Client: The target is a conjectural transcriptional regulator from Pyrobaculum aerophilum.

Target sequence: MISDVLDRLLRAYRHMLIEKAVSMGLTELQLSALLAAAEGVNTVVKLADRLMVAQPTATDTLLALEKKGFITRHRVGKTTVIKLTEKGVKPSRR

Starting nanobody, numbered sequentially: EVQLVESGGGLVQTGDSLRLSCAASGSIFSLNALAWFRQAPGKQRELVARVSSRGSTKYADFAKVRFTISRDTAKQTVYLQMSSLRPEDTAVYYCAVSIFYHAYWGQGTQVTVSS

Structure prediction before any mutation:
């Protein structure tokens, strides 16, 4: 009973995330990466851990976001750091 | 509260097989991707295998031949079957779940492969 309600709420929330990603021209993973970056998760290694993916997958996701104008990538020493663009901060605006 | 309980680790010999288990609650298990990661001494944590809520799998290159991730819906458990183990597989193995694209980690189970 309670688990059935929670299951339905989780499914509904995931559906909303999918719809938001589509409206922005993003995959679920790409939207999730953008949201993590907005929270300060700003390196490939941290992002891979946060999203539960391999580091090459995190890198490809960030490249796609950069190509679409949501982020920029900057080399700081040995580390690539991610910063949001204006589009990435306010993605619902046209 | 997210609760992930790993088991099955231990000390084994080169060439042995070992099955790791991770129990998760029903809604966590049924709706979310589950994965195994490992962290060897002095290395960054790395993905071993992932299984989506729909059953699709992804493996790291080192795991593609020797390791198999699987789900058991009846027991709400994800497994990592490891075969042909080598000393370089020595690591703490972590179960993880992605909830709303945020990873939550178990405590880890030690696997040690002696030569």
């Amino acid at each position: 009973m309670i688990s059935d309600v929670l299951d339905r709420l989780l499914r509904a929330y995931r559906h909303m995330l999918i719809e938001k990603a589509v409206s922005m021209g993003l995959t679920e993973l790409q939207l999730s990466a953008l949201l993590a970056a907005a929270e300060g998760v700003n390196t490939v290694v941290k992002l891979a851990d946060r999203l539960m993916v391999a580091q090459p997958t995190a890198t490809d996701t960030l490249l796609a976001l950069e190509k679409k104008g949501f982020i920029t990538r900057h080399r700081v020493g040995k580390t690539t750091v991610i910063k949001l663009t204006e589009k990435g901060v306010k993605p619902s605006r046209r | 509260e997210v609760q992930l309980v790993e088991s099955g680790g231990g000390l084994v010999q080169t060439g042995d097989s070992l099955r790791l288990s991770c129990a998760a609650s029903g809604s966590i298990f049924s709706l979310n991707a589950l994965a195994w990661f490992r962290q060897a001494p002095g290395k960054q944590r790395e993905l071993v295998a992932r299984v989506s809520s729909r059953g699709s799998t992804k493996y790291a290159d080192f795991a593609k031949v020797r390791f198999t991730i699987s789900r058991d819906t009846a027991k709400q458990t994800v497994y990592l079957q490891m075969s042909s183990l080598r000393p370089e597989d020595t690591a703490v193995y972590y179960c993880a779940v992605s909830i709303f694209y945020h990873a939550y980690w178990g405590q880890g189970t030690q696997v040690t492969v002696s030569s």

Consultant: Every structure and binding effect we discuss is computed, not measured.

Client: The first variant puts aspartate in place of the binder's Ala33 and phenylalanine in place of Leu34, CDR1 residues that only graze target Met52. Is it predicted to be the better binder?

Consultant: Yes, predicted better than the start. Both new residues still only graze Met52, so the contacts don't explain the gain, and neither change can take sole credit. Both carry forward into the baseline, our best design so far.

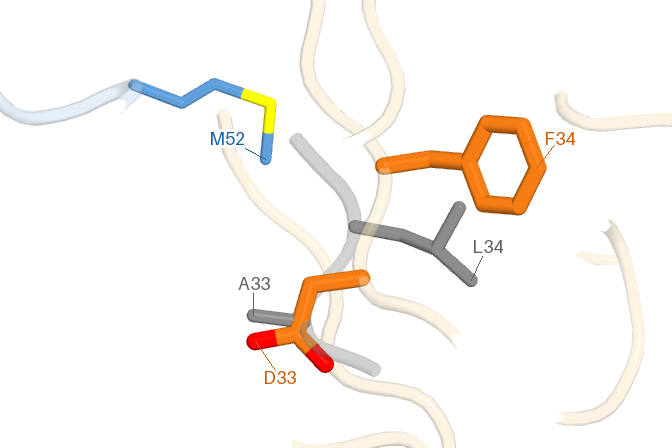
Binder positions 33 and 34 before (gray) and after (orange) the changes to aspartate and phenylalanine, with target Met52 in blue. Dashes in these pictures mark polar contacts in a single prediction; the discussion ignores those that don't recur across predictions.

Client: Binder Leu31 rests against target Asp7 and Leu10, and Tyr101 in CDR3 against target Glu28, Leu29 and Ser32. Should I expect asparagine in place of Leu31 and arginine in place of Tyr101 to boost binding?

Consultant: No, expect a steep decline. No reliable bound arrangement emerges. Losing a hydrophobic side chain and an aromatic ring probably weakens two separate patches, even though arginine could in principle pair with Glu28.

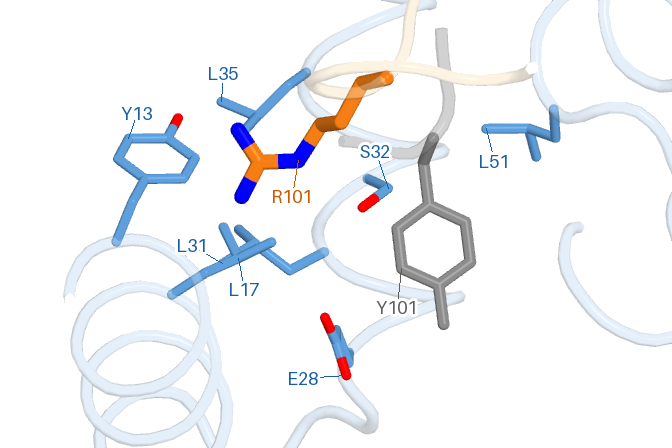
Arginine in place of binder Tyr101, with target Tyr13, Leu17, Glu28 and Ser32.

Client: Take glycine in place of Phe34, which grazes target Met52, and valine in place of CDR2's Arg50, which lies against Met52 and hydrogen-bonds to its backbone. Relative to the baseline, is this a tighter or a looser binder?

Consultant: Far looser, by prediction, and its placement is uncertain. Valine's side chain cannot make that hydrogen bond, and glycine may leave CDR1 too flexible. Either could be responsible.

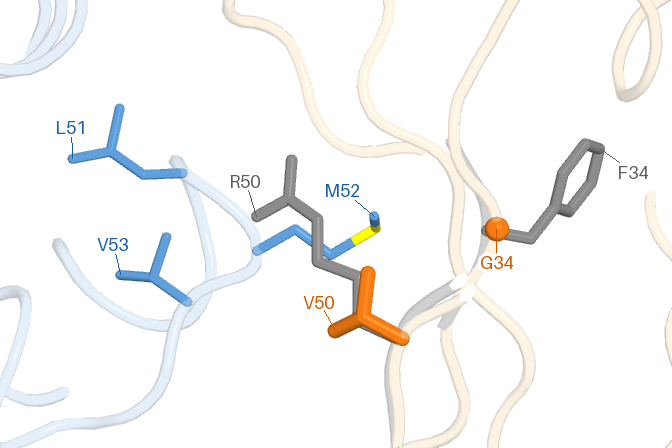
Glycine in place of binder Phe34 and valine in place of binder Arg50, with target Leu51, Met52 and Val53.

Client: Binder Ala35 contacts target Met52, while Phe100 in CDR3 sits on target Leu10 and Tyr13. Can a variant with methionine in place of Ala35 and alanine in place of Phe100 out-bind the baseline?

Consultant: No, it is predicted to fall far short, with no convincing complex. Methionine may crowd Met52, while alanine gives up most of the surface that covers Leu10 and Tyr13.

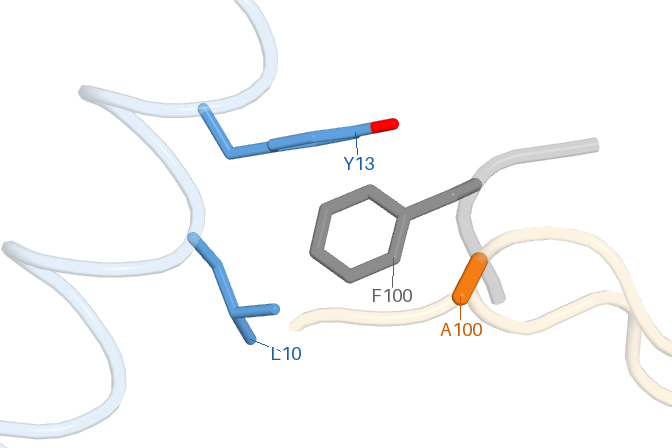
Alanine in place of binder Phe100, with target Leu10 and Tyr13.

Client: In CDR3, Ser98 touches target Met52 and His102 leans on the target's Arg50. Is the variant with isoleucine in place of Ser98 and asparagine in place of His102 predicted to be the better binder?

Consultant: No, predicted much worse, and its contacts can't be trusted. Branched isoleucine may be too bulky beside Met52, and asparagine lacks the ring that histidine lays against the arginine.

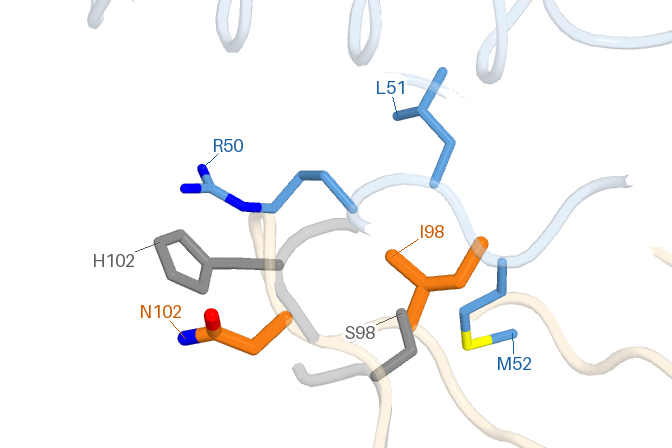
Isoleucine in place of binder Ser98 and asparagine in place of His102, with target Arg50, Leu51 and Met52.

Client: Should I expect a boost from just tyrosine in place of the binder's Arg50, the residue that hydrogen-bonds to the backbone of target Met52?

Consultant: No, expect a large decline, with no dependable binding geometry. This single change points to the arginine itself. A rigid tyrosine ring probably cannot deliver a hydrogen-bond donor to the spot that the long, flexible arginine reaches.

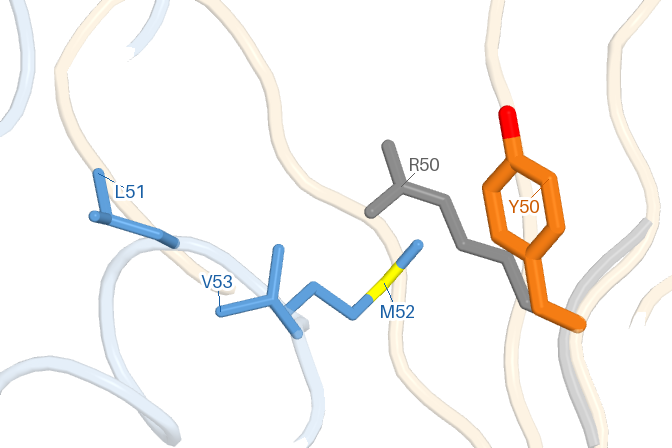
Tyrosine in place of binder Arg50, with target Leu51, Met52 and Val53.

Client: Binder Phe100 covers target Leu10 and Tyr13. Binder Ala103 touches target Met52 and makes a backbone-to-backbone hydrogen bond with target Arg50. With aspartate in place of Phe100 and methionine in place of Ala103, is binding tighter or looser than the baseline's?

Consultant: Much looser in the prediction, which leaves the docking unresolved. A charge on that hydrophobic patch is probably costly, and methionine's bulk could push the paired backbones apart.

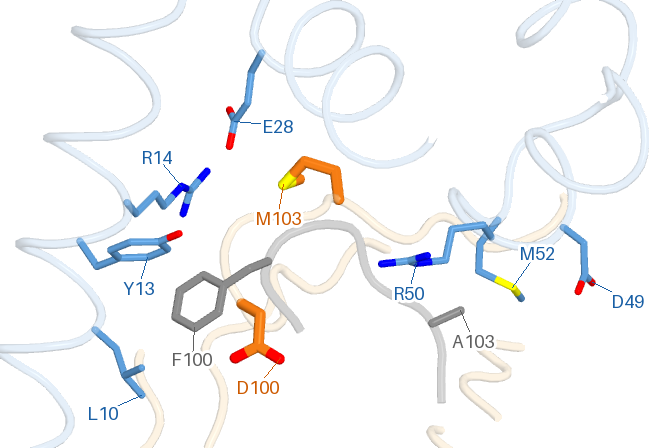
Aspartate in place of binder Phe100 and methionine in place of Ala103, with target Leu10, Tyr13, Arg50 and Met52.

Client: Binder Leu31 contacts target Asp7 and Leu10, while CDR3's Val97 only brushes target Met52. Can a variant with valine in place of Leu31 and phenylalanine in place of Val97 out-bind the baseline?

Consultant: No, the prediction is a tie, so the baseline stays. The shorter Val31 just skims target Asp7 and Arg11, and Phe97 still only brushes Met52. Binder Phe100 gains contact with target Arg14, which may offset the reduced packing at position 31.

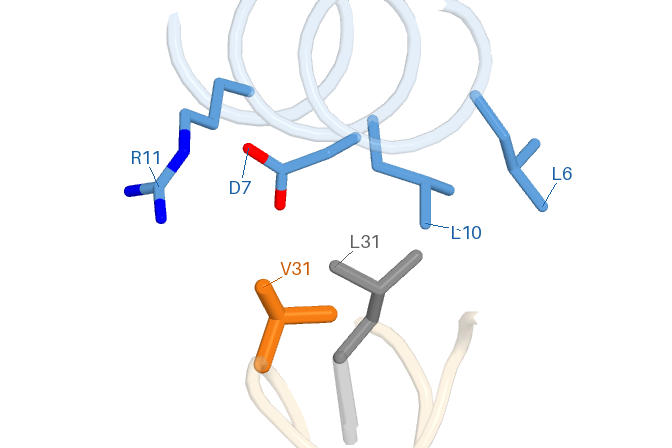
Valine in place of binder Leu31, with target Leu6, Asp7, Leu10 and Arg11.

Client: Suppose phenylalanine in place of Val97 comes with tryptophan in place of Ala35, which sits directly against target Met52. Is that variant predicted to be the better binder?

Consultant: No, predicted worse, without a credible bound structure. Phe97 is tolerated alongside Val31, so suspicion falls on tryptophan, which probably overfills the space beside Met52.

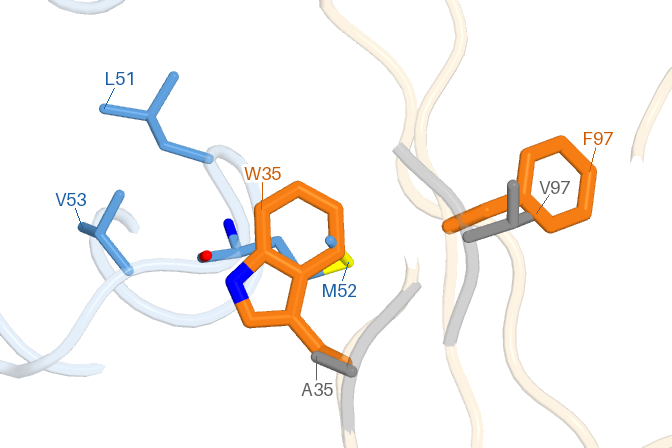
Tryptophan in place of binder Ala35 and phenylalanine in place of Val97, with target Leu51, Met52 and Val53.

Client: Binder Leu31 and Phe100 share target Leu10, and also touch its Asp7 and Tyr13 respectively. Should I expect isoleucine in place of Leu31 and tryptophan in place of Phe100 to boost binding?

Consultant: No, expect a decline. The new contacts are uncertain, but both residues remain hydrophobic, so shape is the likelier problem: isoleucine branches closer to the backbone, and tryptophan needs more room.

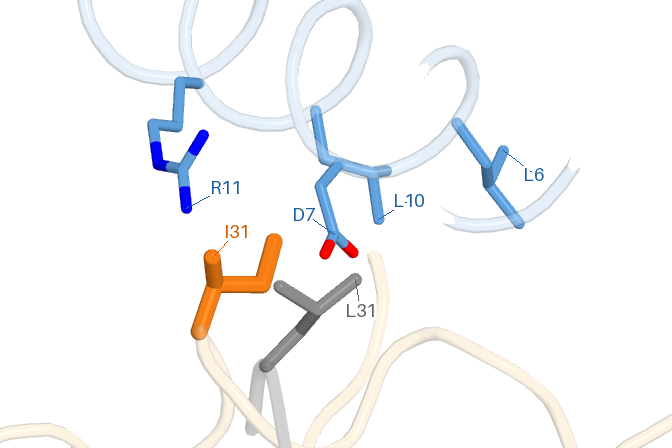
Isoleucine in place of binder Leu31, with target Leu6, Asp7, Leu10 and Arg11.

Client: Binder Tyr101 lies against target Glu28, Leu29 and Ser32, and its neighbor His102 against target Arg50. Does tryptophan in place of Tyr101, with methionine in place of His102, give a tighter or a looser binder than the baseline?

Consultant: A far looser one is predicted, with no clear seat on the target. Tryptophan may not fit where tyrosine does, and methionine gives up histidine's flat, polar ring.

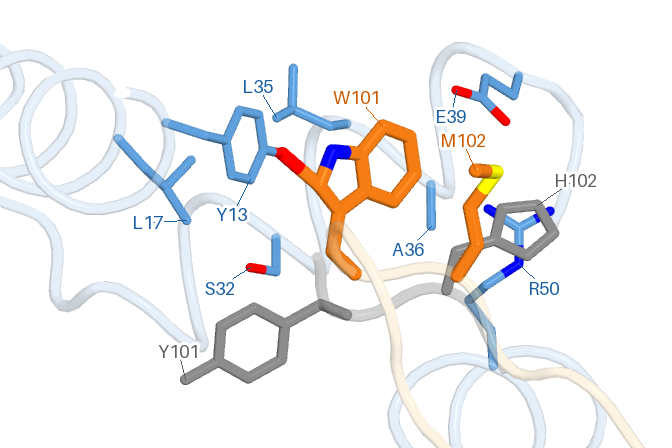
Tryptophan in place of binder Tyr101 and methionine in place of His102, with target Tyr13, Leu17, Ser32 and Arg50.

Client: Binder Asp33 has only a glancing contact with target Met52. Can the variant with arginine in place of Asp33 out-bind the baseline?

Consultant: No, it is computed to fall far short, and cannot be placed reliably. So slight a contact doesn't explain that. Arginine's size or opposite charge might disturb the neighboring binder loops.

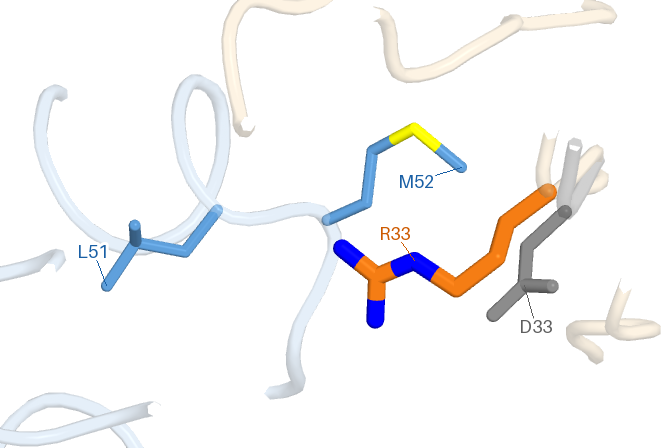
Arginine in place of binder Asp33, with target Leu51 and Met52.

Client: Consider leucine in place of Phe100, which covers target Leu10 and Tyr13, with valine in place of Tyr101, which meets target Glu28, Leu29 and Ser32. Is this predicted to be the better binder?

Consultant: No, predicted far worse, with an ill-defined interface. CDR3 loses adjacent aromatic rings, and valine is probably too short to fill tyrosine's site, though this pair alone can't assign the blame.

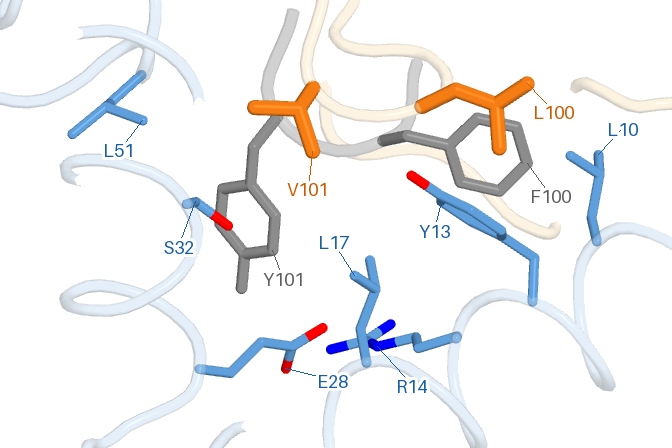
Leucine in place of binder Phe100 and valine in place of Tyr101, with target Leu10, Tyr13, Glu28 and Ser32.

Client: CDR1's Ser27 scarcely reaches target Leu6, whereas Tyr101 rests on the target helix carrying Glu28 and Ser32. Should I expect phenylalanine in place of Ser27 and asparagine in place of Tyr101 to boost binding?

Consultant: No, expect a sharp decline, and no trustworthy picture of the complex. Losing Tyr101 is common to several poor variants, which suggests its ring matters, although Phe27 could contribute here.

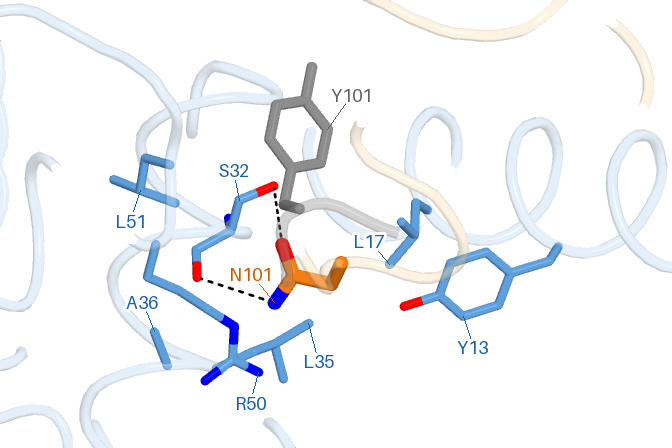
Asparagine in place of binder Tyr101, with target Tyr13, Leu17 and Ser32.

Client: Binder Ser98 and Ala103 both touch target Met52, and the backbone of Ala103 bonds to that of target Arg50. With aspartate in place of Ser98 and valine in place of Ala103, is the variant tighter or looser than the baseline?

Consultant: Much looser, as modelled, with its position in doubt. Burying a charge beside methionine is unfavorable, and branched valine may obstruct the backbone pairing. Both positions seem to suit small residues.

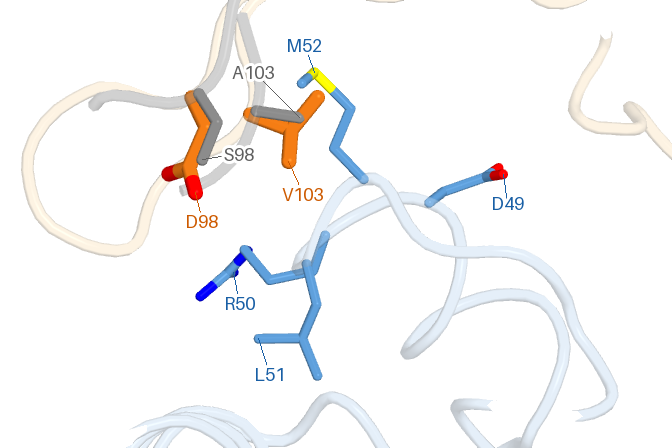
Aspartate in place of binder Ser98 and valine in place of Ala103, with target Asp49, Arg50 and Met52.

Client: Can a variant with only leucine in place of Phe100, the ring on target Leu10 and Tyr13, out-bind the baseline?

Consultant: Yes, the prediction says it can, and it becomes the baseline. Leu100 keeps those contacts and adds target Arg14, while binder Ser27 settles against target Ser3. The smaller hydrophobic side chain probably fits this helix face more closely. This also implicates valine at 101 in the earlier pairing with Leu100.

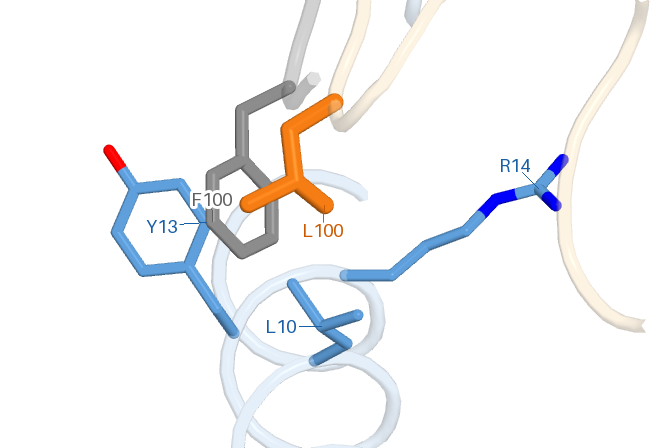
Leucine in place of binder Phe100, with target Leu10, Tyr13 and Arg14.

Client: Neither Phe29 nor Asn32 in CDR1 touches the target consistently. Is the variant with asparagine in place of Phe29 and methionine in place of Asn32 predicted to be the better binder?

Consultant: Yes, predicted better, and both changes join the baseline. Asn29 contacts target Leu10, while Met32 has no stable partner on the target. Binder Ser30 now hydrogen-bonds to target Asp7 and Arg11, with a backbone hydrogen bond to Asp7 as well. In exchange, binder Ser27, Leu31 and Gln44 lose their packing against target Ser3, Asp7 and Val45 respectively. The pair probably reshapes CDR1 to bring Ser30 into play.

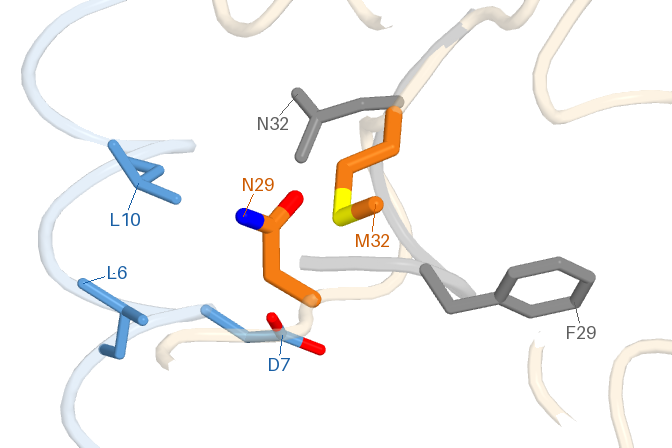
Asparagine in place of binder Phe29 and methionine in place of Asn32, with target Leu6, Asp7 and Leu10.

Client: Should I expect a boost from threonine in place of Ser30, the hydrogen-bond partner of target Asp7 and Arg11?

Consultant: No, expect essentially no change, so serine stays. Thr30 still hydrogen-bonds to both, presumably because it keeps the hydroxyl. It loses the backbone bond but packs against Asp7, apparently an even trade.

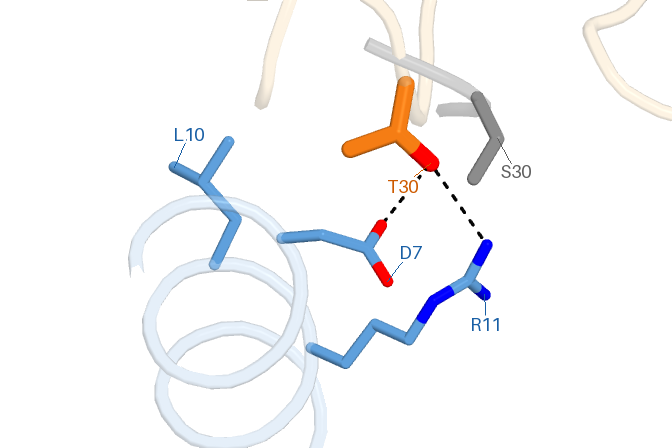
Threonine in place of binder Ser30, with target Asp7, Leu10 and Arg11.

Client: Binder Leu100 nestles against target Leu10, Tyr13 and Arg14. Relative to the baseline, does glutamine in place of Leu100 make a tighter or a looser binder?

Consultant: Far looser, by prediction. Gln100 keeps only the Arg14 contact, and binder Ser30 loses its backbone hydrogen bond with target Asp7. Glutamine is close to leucine in size but polar, which suggests this site needs a hydrophobic side chain.

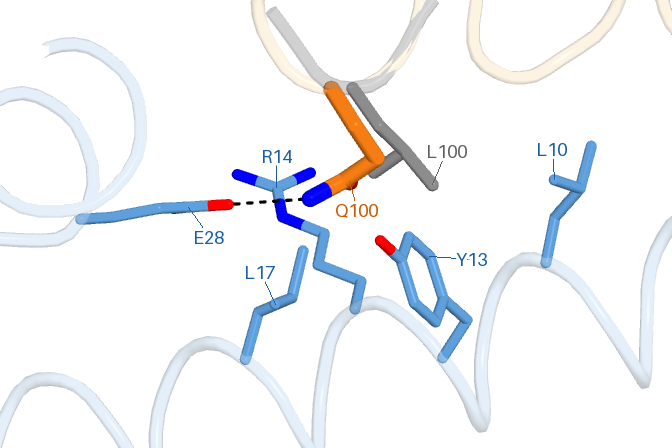
Glutamine in place of binder Leu100, with target Leu10, Tyr13 and Arg14.

Client: Which design comes out best overall?

Consultant: The one carrying Asn29, Met32, Asp33, Phe34 and Leu100. It is predicted to bind far better than the start, with a confidently modelled interface.

Its sequence: EVQLVESGGGLVQTGDSLRLSCAASGSINSLMDFAWFRQAPGKQRELVARVSSRGSTKYADFAKVRFTISRDTAKQTVYLQMSSLRPEDTAVYYCAVSILYHAYWGQGTQVTVSS

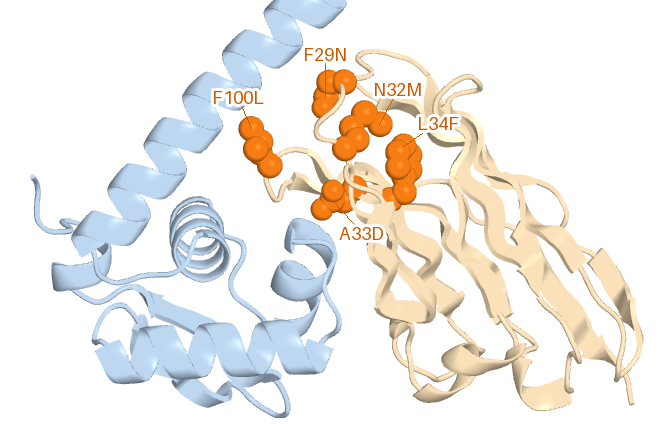
The whole final complex, with the target pale blue, the binder pale orange and the side chains that differ from the start as orange spheres.

Client: So what does this target want from a binder?

Consultant: The predictions favor a close enclosure of the target's Met52, formed by binder Phe37 and the small Ala35, Ala96, Ser98 and Ala103. They favor arginine at binder position 50 to hydrogen-bond to the Met52 backbone. Alongside, binder His102 and the Ala103 backbone hold target Arg50, and framework Trp105 holds target Asp49.

On the target's helices, they favor a medium-sized hydrophobic residue at binder position 100, with leucine ahead of phenylalanine, and tyrosine at 101 against target Leu17, Glu28, Leu29 and Ser32. In CDR1, a small hydroxyl side chain at 30 suits target Asp7 and Arg11, while binder Asn29 and Leu31 cover target Leu10.

They argue against a polar residue at binder position 100, tyrosine at 50 and arginine at 33. They also disfavor enlarging 35, 98 or 103 and replacing Tyr101 or His102, though that advice rests on paired changes and is less certain.